Designing a minibinder against an HTH arsR-type domain-containing protein

Target sequence: MDITMMQRAARQASDLMKALSNENRLMILCQLADGEKSVGELAALLELPQPAVSQQLARMRNQGLVASRKNAQMVHYSLAGDAATRVIAVLYELYCAPAEAQAKTGELEAAGDAPGEGSLR

Starting binder, 71 residues: SEEEKQAVGEAFFQQFMEMMKAILIKILKRKYPNLSDEEIEKMADEILDRYYDRLRKAFLEVFSILVAEAQ

In silico complex, binder last:
């Protein structure tokens, strides 16, 4: 083990932290933990403009956090790399699981004004 | 050395936790606009404390993988 190897590892860790330090990128990554999605699906789920989502996905793809795949006429994104996926799985429970739980219980009958315990925990 | 690797990983984890708290505070202020900054910060700390051990374990395992891949 030498200084050059430690410098590369520190850079990769710094890039991961920078990628995860933005709310929009974090939410996009959390949604991808649930399965691959298109830009349109992510924009709808997060209530963000498609250009903003597309810009973040391109940034994260260049950083090795997501991968893209063409399915007919659509581009779908998924999580890439073992390093990020492990951390994102825990973050999914912290930031995204309450929102997903709400979506699963809403079968035409909204129960969406529950206390914060179910939405941020 | 192994001690250096662990110290670097721990330093990155602590910085990571500060970043996660900042994001959580933004989300909580949006969701609960009538709570004070002190109440929001306390809520963020309680949430992060619940996930602290799992986040630390996952993050340090990721750092070990990154070091191994740097070879």
């Amino acid at each position: 083990m030498d200084i050059t190897m430690m410098q590369r590892a520190a850079r990769q860790a710094s890039d991961l932290m920078k990628a995860l330090s933005n709310e929009n990128r974090l939410m996009i990554l959390c949604q991808l933990a649930d399965g691959e999605k298109s830009v349109g699906e992510l924009a709808a789920l997060l209530e963000l403009p498609q250009p903003a989502v597309s810009q973040q996905l391109a940034r994260m793809r260049n950083q090795g956090l997501v991968a893209s795949r063409k399915n007919a006429q659509m581009v779908h994104y998924s999580l890439a790399g073992d390093a990020a996926t492990r951390v994102i799985a825990v973050l999914y429970e912290l930031y995204c699981a309450p929102a997903e739980a709400q979506a699963k219980t809403g079968e035409l009958e909204a129960a969406g004004d529950a206390p914060g315990e179910g939405s941020l925990r | 050395s192994e001690e250096e690797k662990q110290a670097v990983g721990e330093a990155f984890f602590q910085q990571f936790m500060e970043m996660m708290k900042a994001i959580l505070i933004k989300i909580l202020k949006r969701k609960y606009p009538n709570l004070s900054d002190e109440e929001i910060e306390k809520m963020a700390d309680e949430i992060l404390d619940r996930y602290y051990d799992r986040l630390r374990k996952a993050f340090l395992e990721v750092f070990s993988i990154l070091v191994a891949e740097a070879q």

The site on this HTH arsR-type domain-containing protein is mostly helical. Target residues M6, A9, A10, A13, M17, L20, V87, V90, L91 and L94 form a nonpolar surface, accompanied by the hydroxyls of S21 and Y95 and the charges of E23, R86 and E93. The binder lays two helices across it.

All structures and binding outcomes here are computed rather than measured. Each round alters the best design so far, the incumbent, and is judged against it. Substitutions are always in the binder.

1. Is F to Y at position 59 a neutral change for binding? No, it is predicted to be detrimental. Binder F59, in helix 2, rests against target M17, and with tyrosine the binder cannot be placed reliably. The added hydroxyl may be unwelcome beside a nonpolar methionine. The starting design remains the incumbent.

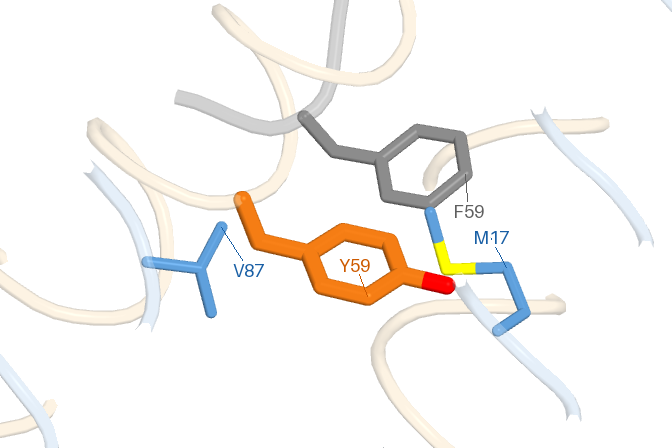
F to Y at position 59, with the old side chain gray, the new one orange, and target M17 and V87 blue. Dashes in these pictures mark polar contacts in a single prediction; the text goes by what most predictions agree on, which may be fewer bonds.

2. Can Q to D at position 15, L to V at position 55 and L to I at position 66 together be regarded as beneficial? No, the set is computed to be detrimental and is dropped. In the incumbent, binder Q15 meets target M17, binder L55 meets target V90 and L91, and binder L66 meets target Q12 and A13. The variant yields no trustworthy complex, and this round cannot assign blame to any one substitution.

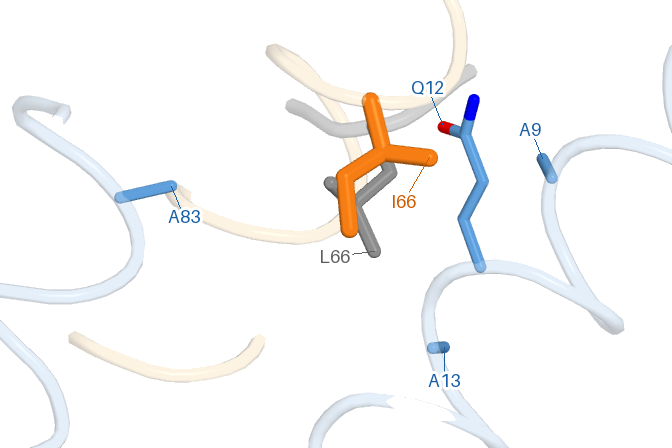
L to I at position 66, with target A9, Q12, A13 and A83.

3. In what direction, if any, would I to L at position 23 move binding? Upward, by prediction. This helix 1 residue keeps target S21 and Y95 while trading target L26 for E23. Nearby, binder M19 gains target K18, and binder M20 gains target S21. Leucine branches farther from the backbone than isoleucine, which may let the helix settle more snugly. L23 is carried forward.

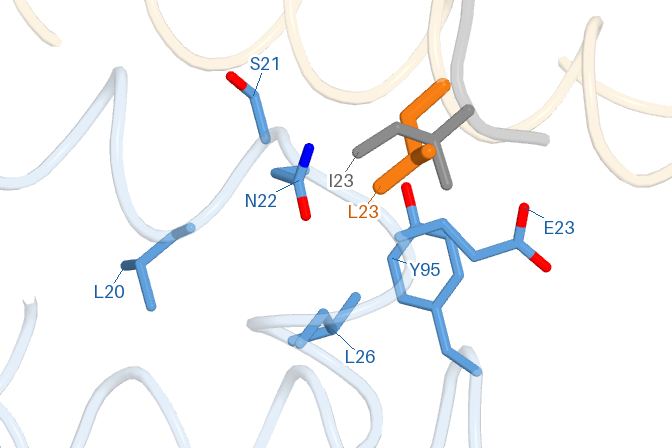
I to L at position 23, with target L20, S21, N22, E23, L26 and Y95.

4. Were the binder to carry L to I at position 66 alone, how would it fare? It is expected to be on par with the incumbent, which stays. Isoleucine adds target A9 to Q12 and A13, and binder A70 also reaches A9. However, binder F16 leaves target V87, and binder Y51 loses a hydrogen bond to the target's E93 backbone. The tie suggests that round 2 suffered from the changes at position 15, position 55 or both.

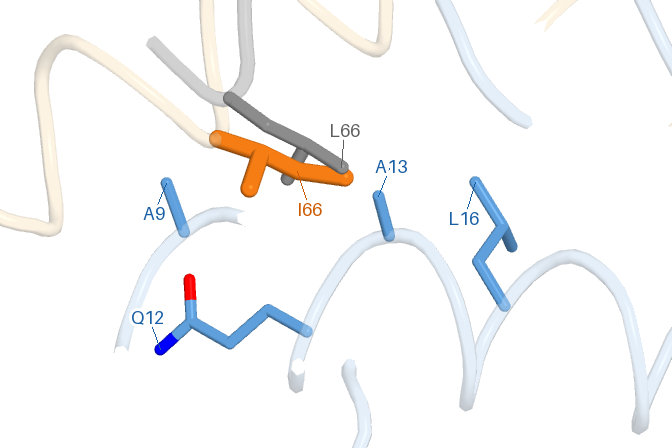
L to I at position 66, with target A9, Q12, A13 and L16.

5. Would L to Y at position 24 be expected to raise or lower binding? Lower it, the prediction says, so leucine stays. Either side chain reaches from helix 1 to target L94 and Y95. With tyrosine, though, binder Y51 loses target V90 and its bond to the E93 backbone, while binder A58 loses target R86. The bulkier ring may nudge helix 2 out of position.

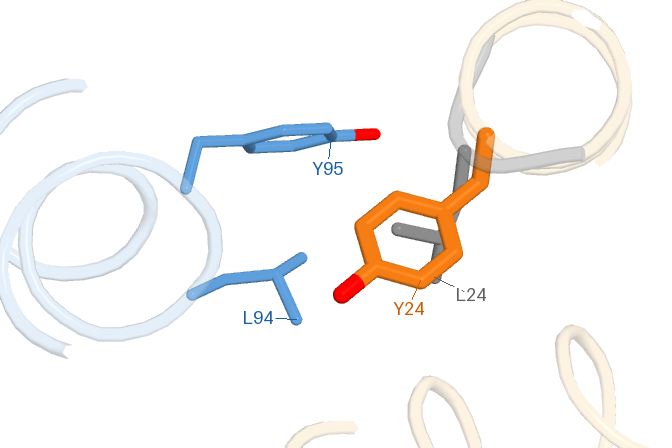
L to Y at position 24, with target L94 and Y95.

6. Is it neutral to combine L to Y at position 24, R to Y at position 30 and A to G at position 58? No, predicted binding is far worse, and none is kept. No dependable bound arrangement emerges. Tyrosine cannot reproduce binder R30's salt bridge to target E23, and glycine removes the methyl group facing target R86 and V87 while probably loosening helix 2. Either could compound the cost seen at position 24.

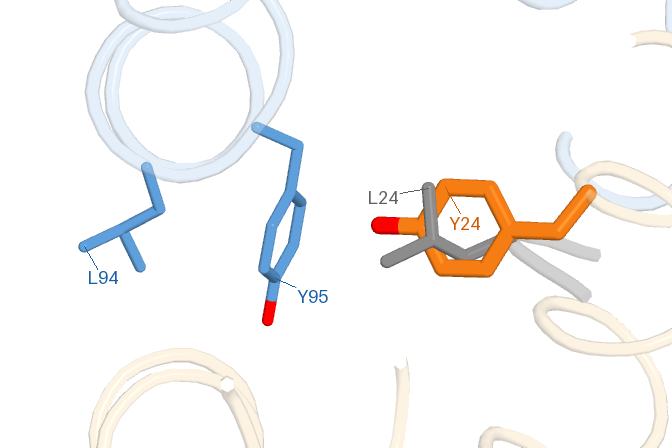
L to Y at position 24, one of this round's substitutions, with target L94 and Y95.

7. Can I to L at position 65 be counted as beneficial for engaging the target? No, it is modelled as inconsequential. Both isomers touch target A83 from helix 2, so the spot seems indifferent to where the side chain branches. The incumbent keeps I65.

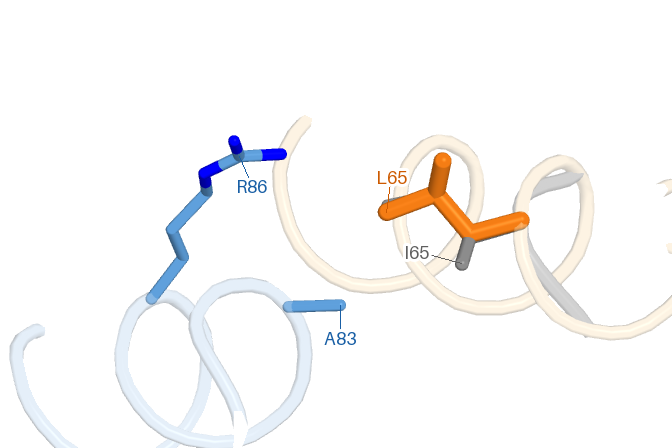
I to L at position 65, with target A83 and R86.

8. Which way, if any, would V to L at position 67 shift binding? Predicted binding stays about where it is. Near the end of helix 2, leucine retains target A9 and extends to M6, but binder Y51 loses its bond to the target's E93 backbone. Gain and loss may offset each other, or both may be minor. V67 stays.

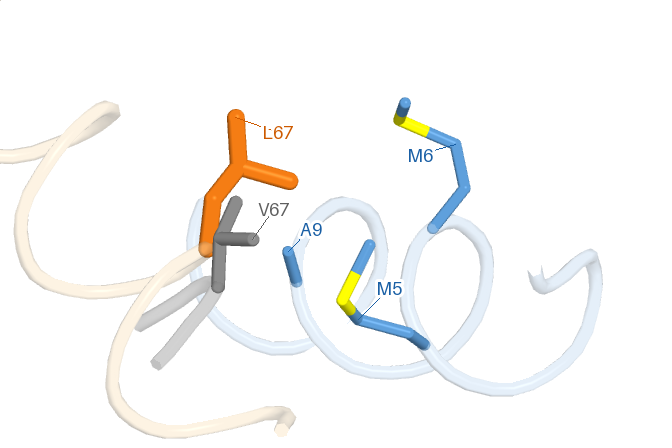
V to L at position 67, with target M5, M6 and A9.

9. With M to Q at position 20, how would the binder fare against the incumbent? Far better, by computation. Binder M20, in helix 1, lies against target L20, S21, L91 and Y95, with a backbone hydrogen bond to Y95. Glutamine keeps that bond and the Y95 packing, and adds hydrogen bonds to target S21, Y95 and the backbone of L20. Its amide both donates and accepts, so it probably satisfies polar groups that methionine only covers. Q20 is adopted, although binder Y51 loses its bond to target E93.

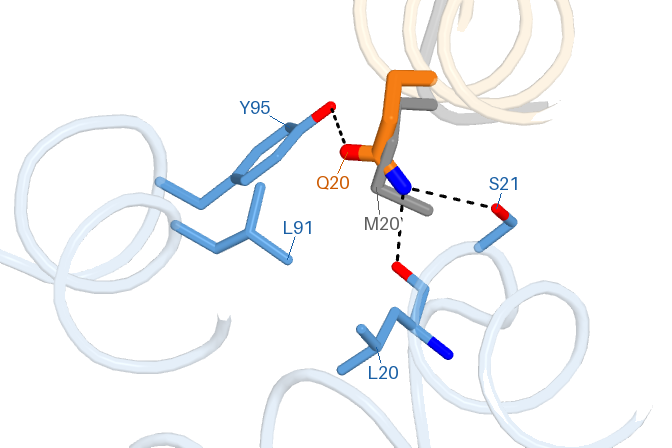
M to Q at position 20, with target L20, S21, L91 and Y95.

10. Should F to L at position 12 raise or lower binding? It is predicted to raise it. The smaller helix 1 residue holds target A10 and M17 but releases A13, and binder F16 loses target L91. Meanwhile binder F63 gains target M6 and A9, and binder V67 gains target M1. Removing the ring plausibly lets helix 2 approach the target's N-terminal stretch. L12 joins the incumbent.

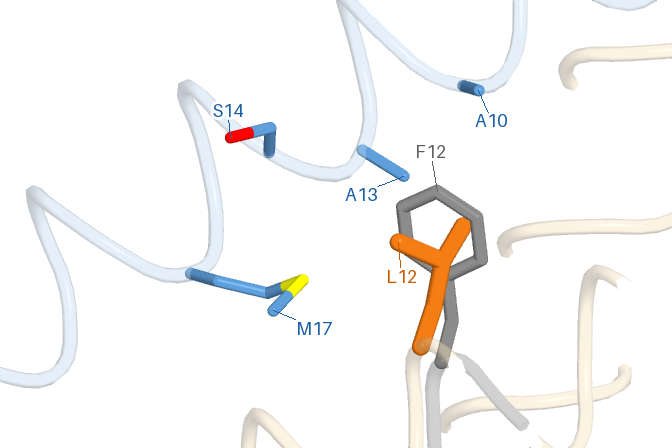
F to L at position 12, with target A10, A13, S14 and M17.

11. Is Q to I at position 20 neutral as far as binding goes? No, it is predicted to be highly detrimental. Isoleucine touches target L91 and L94 and keeps the backbone bond to Y95, but glutamine's side-chain hydrogen bonds vanish. Binder L12 also loses target M17. Since methionine and isoleucine both trail badly, this position appears to need hydrogen bonding more than nonpolar bulk. Q20 stays.

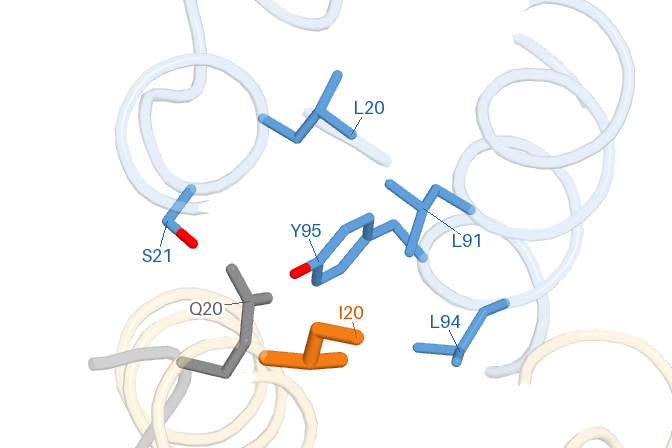
Q to I at position 20, with target L20, S21, L91, L94 and Y95.

12. Can E to L at position 4 be regarded as beneficial? Yes, computed binding improves. Early in helix 1, glutamate only grazes target M6, whereas leucine sits against it, and binder V67 now reaches it too. A nonpolar partner presumably suits that methionine better than a charge does. L4 is carried forward, despite the loss of the salt bridge between binder E61 and target R86.

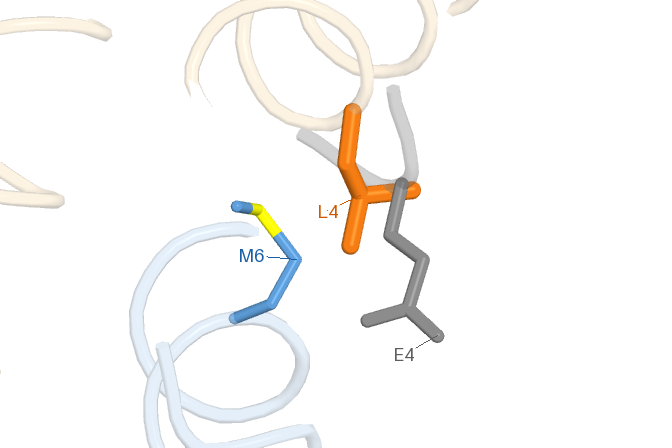
E to L at position 4, with target M6.

13. In what direction would L to I at position 66 move binding in this newer incumbent? In neither, as modelled. Binder L66 already touches target A9, Q12 and A13, and isoleucine simply matches it. The substitution is not taken up.

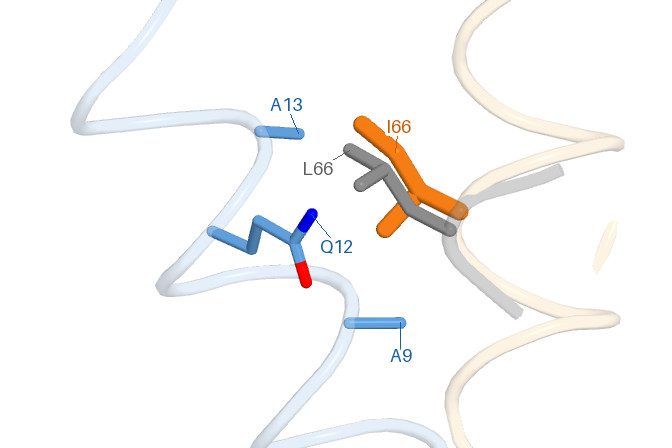
L to I at position 66, with target A9, Q12 and A13.

14. Were the binder to carry L to V at position 23, how would it compare? It is expected to bind less well, so L23 stays. Valine retains target S21 and Y95 but loses E23, and the return of binder E61's bridge to target R86 does not compensate. Valine and the original isoleucine both branch next to the backbone and both miss target E23, suggesting that shape and reach matter here.

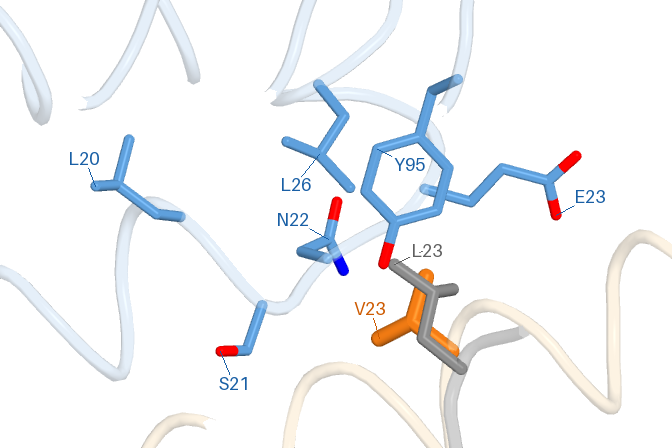
L to V at position 23, with target L20, S21, N22, E23, L26 and Y95.

15. Would L to K at position 23 raise or lower binding? It is predicted to lower it sharply. Lysine touches target S21 and Y95 but forms no salt bridge with target E23, instead losing that contact. Binder Q20 loses its bond to the target's L20 backbone, binder L24 leaves target Y95, and binder I27 leaves target E23, although binder E61 regains target R86. A charge in this close-fitting spot seems to disturb its neighbours. L23 stays.

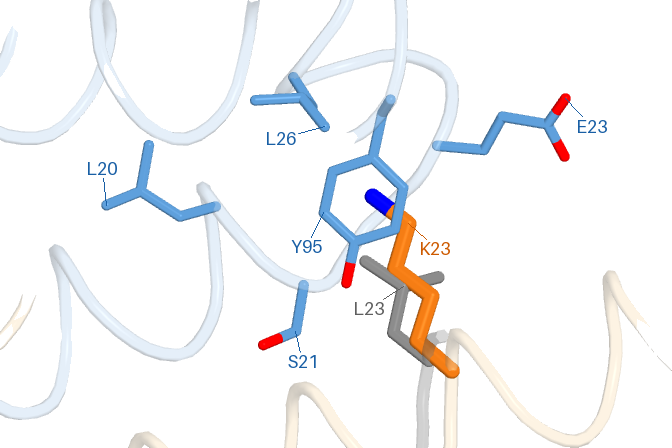
L to K at position 23, with target L20, S21, E23, L26 and Y95.

16. Is R to K at position 54 a neutral change? Yes, predicted binding is about the same. From helix 2, either residue leans on target V90 and forms a salt bridge with target E93, so a long stem with a positive tip apparently suffices. The incumbent keeps R54.

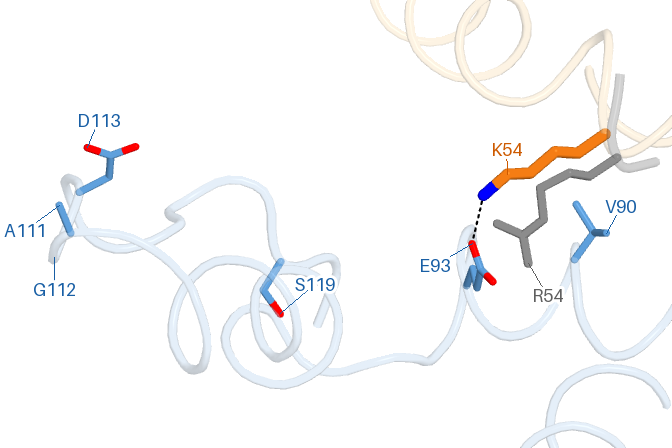
R to K at position 54, with target V90, E93, A111, G112, D113 and S119.

17. Can Y to F at position 51, V to A at position 62 and L to I at position 66 jointly be considered beneficial? Yes, they are predicted to help, and all are kept. Binder F51 holds target E93 and L94 but loses V90, binder A62 holds target A83 but loses V87, and binder I66 adds target A83. Binder I65 gains target D82 and R86, and binder E61 again bridges to target R86, while binder A58, V67 and A70 shed some packing. Smaller side chains may let helix 2 reseat, but no single substitution can take the credit.

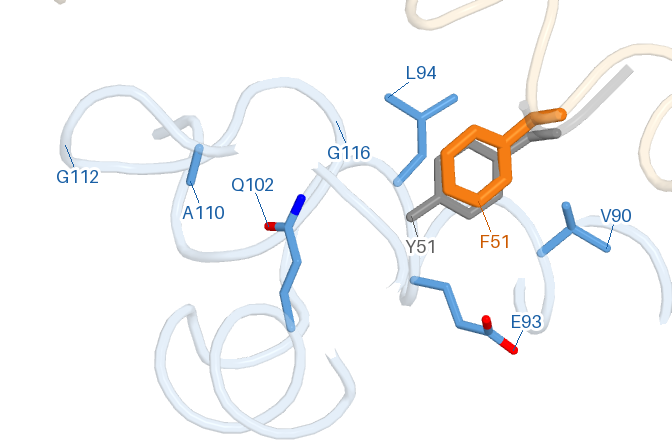
Y to F at position 51, with target V90, E93, L94, Q102, A110, G112 and G116.

The best design overall comes from round 17 and is predicted to bind far better than the start, with a confidently modelled interface. It carries L4, L12, Q20, L23, F51, A62 and I66.

Final sequence: SEELKQAVGEALFQQFMEMQKALLIKILKRKYPNLSDEEIEKMADEILDRFYDRLRKAFLEAFSIIVAEAQ

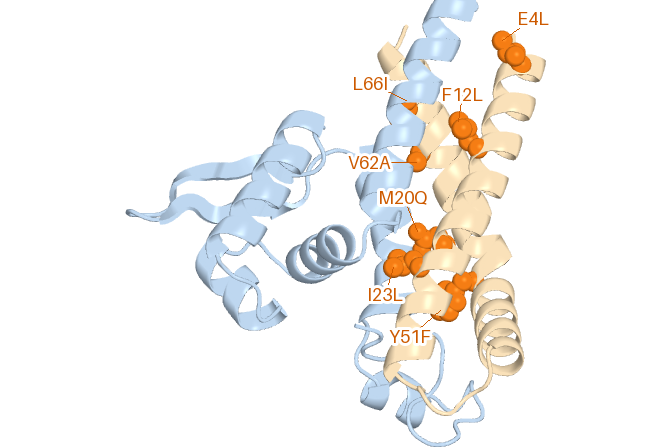
The whole final complex, with the target pale blue, the binder pale orange, and side chains that differ from the start as orange spheres.

Against this target, the predictions favor a polar anchor amid nonpolar packing. On binder helix 1, that means glutamine at position 20, hydrogen bonding to target S21, Y95 and the L20 backbone. Leucine is favored at position 4 against target M6, at 12 against target A10 and M17, at 23 against target S21, E23 and Y95, and at 24 against target L94 and Y95.

On binder helix 2, they favor phenylalanine at position 59 beside target M17, and binder F51, A62 and I66 as a set. Position 54 accepts arginine or lysine opposite target E93, and positions 65 to 67 tolerate the aliphatic swaps tried. The bridge from binder E61 to target R86 comes and goes without tracking predicted binding.

The predictions disfavor methionine or isoleucine at binder position 20, beta-branched residues and especially lysine at 23, and tyrosine at 24 or 59. Binder D15, V55, Y30 and G58 appear only in losing combinations, so they are suspect, though their separate effects are unknown.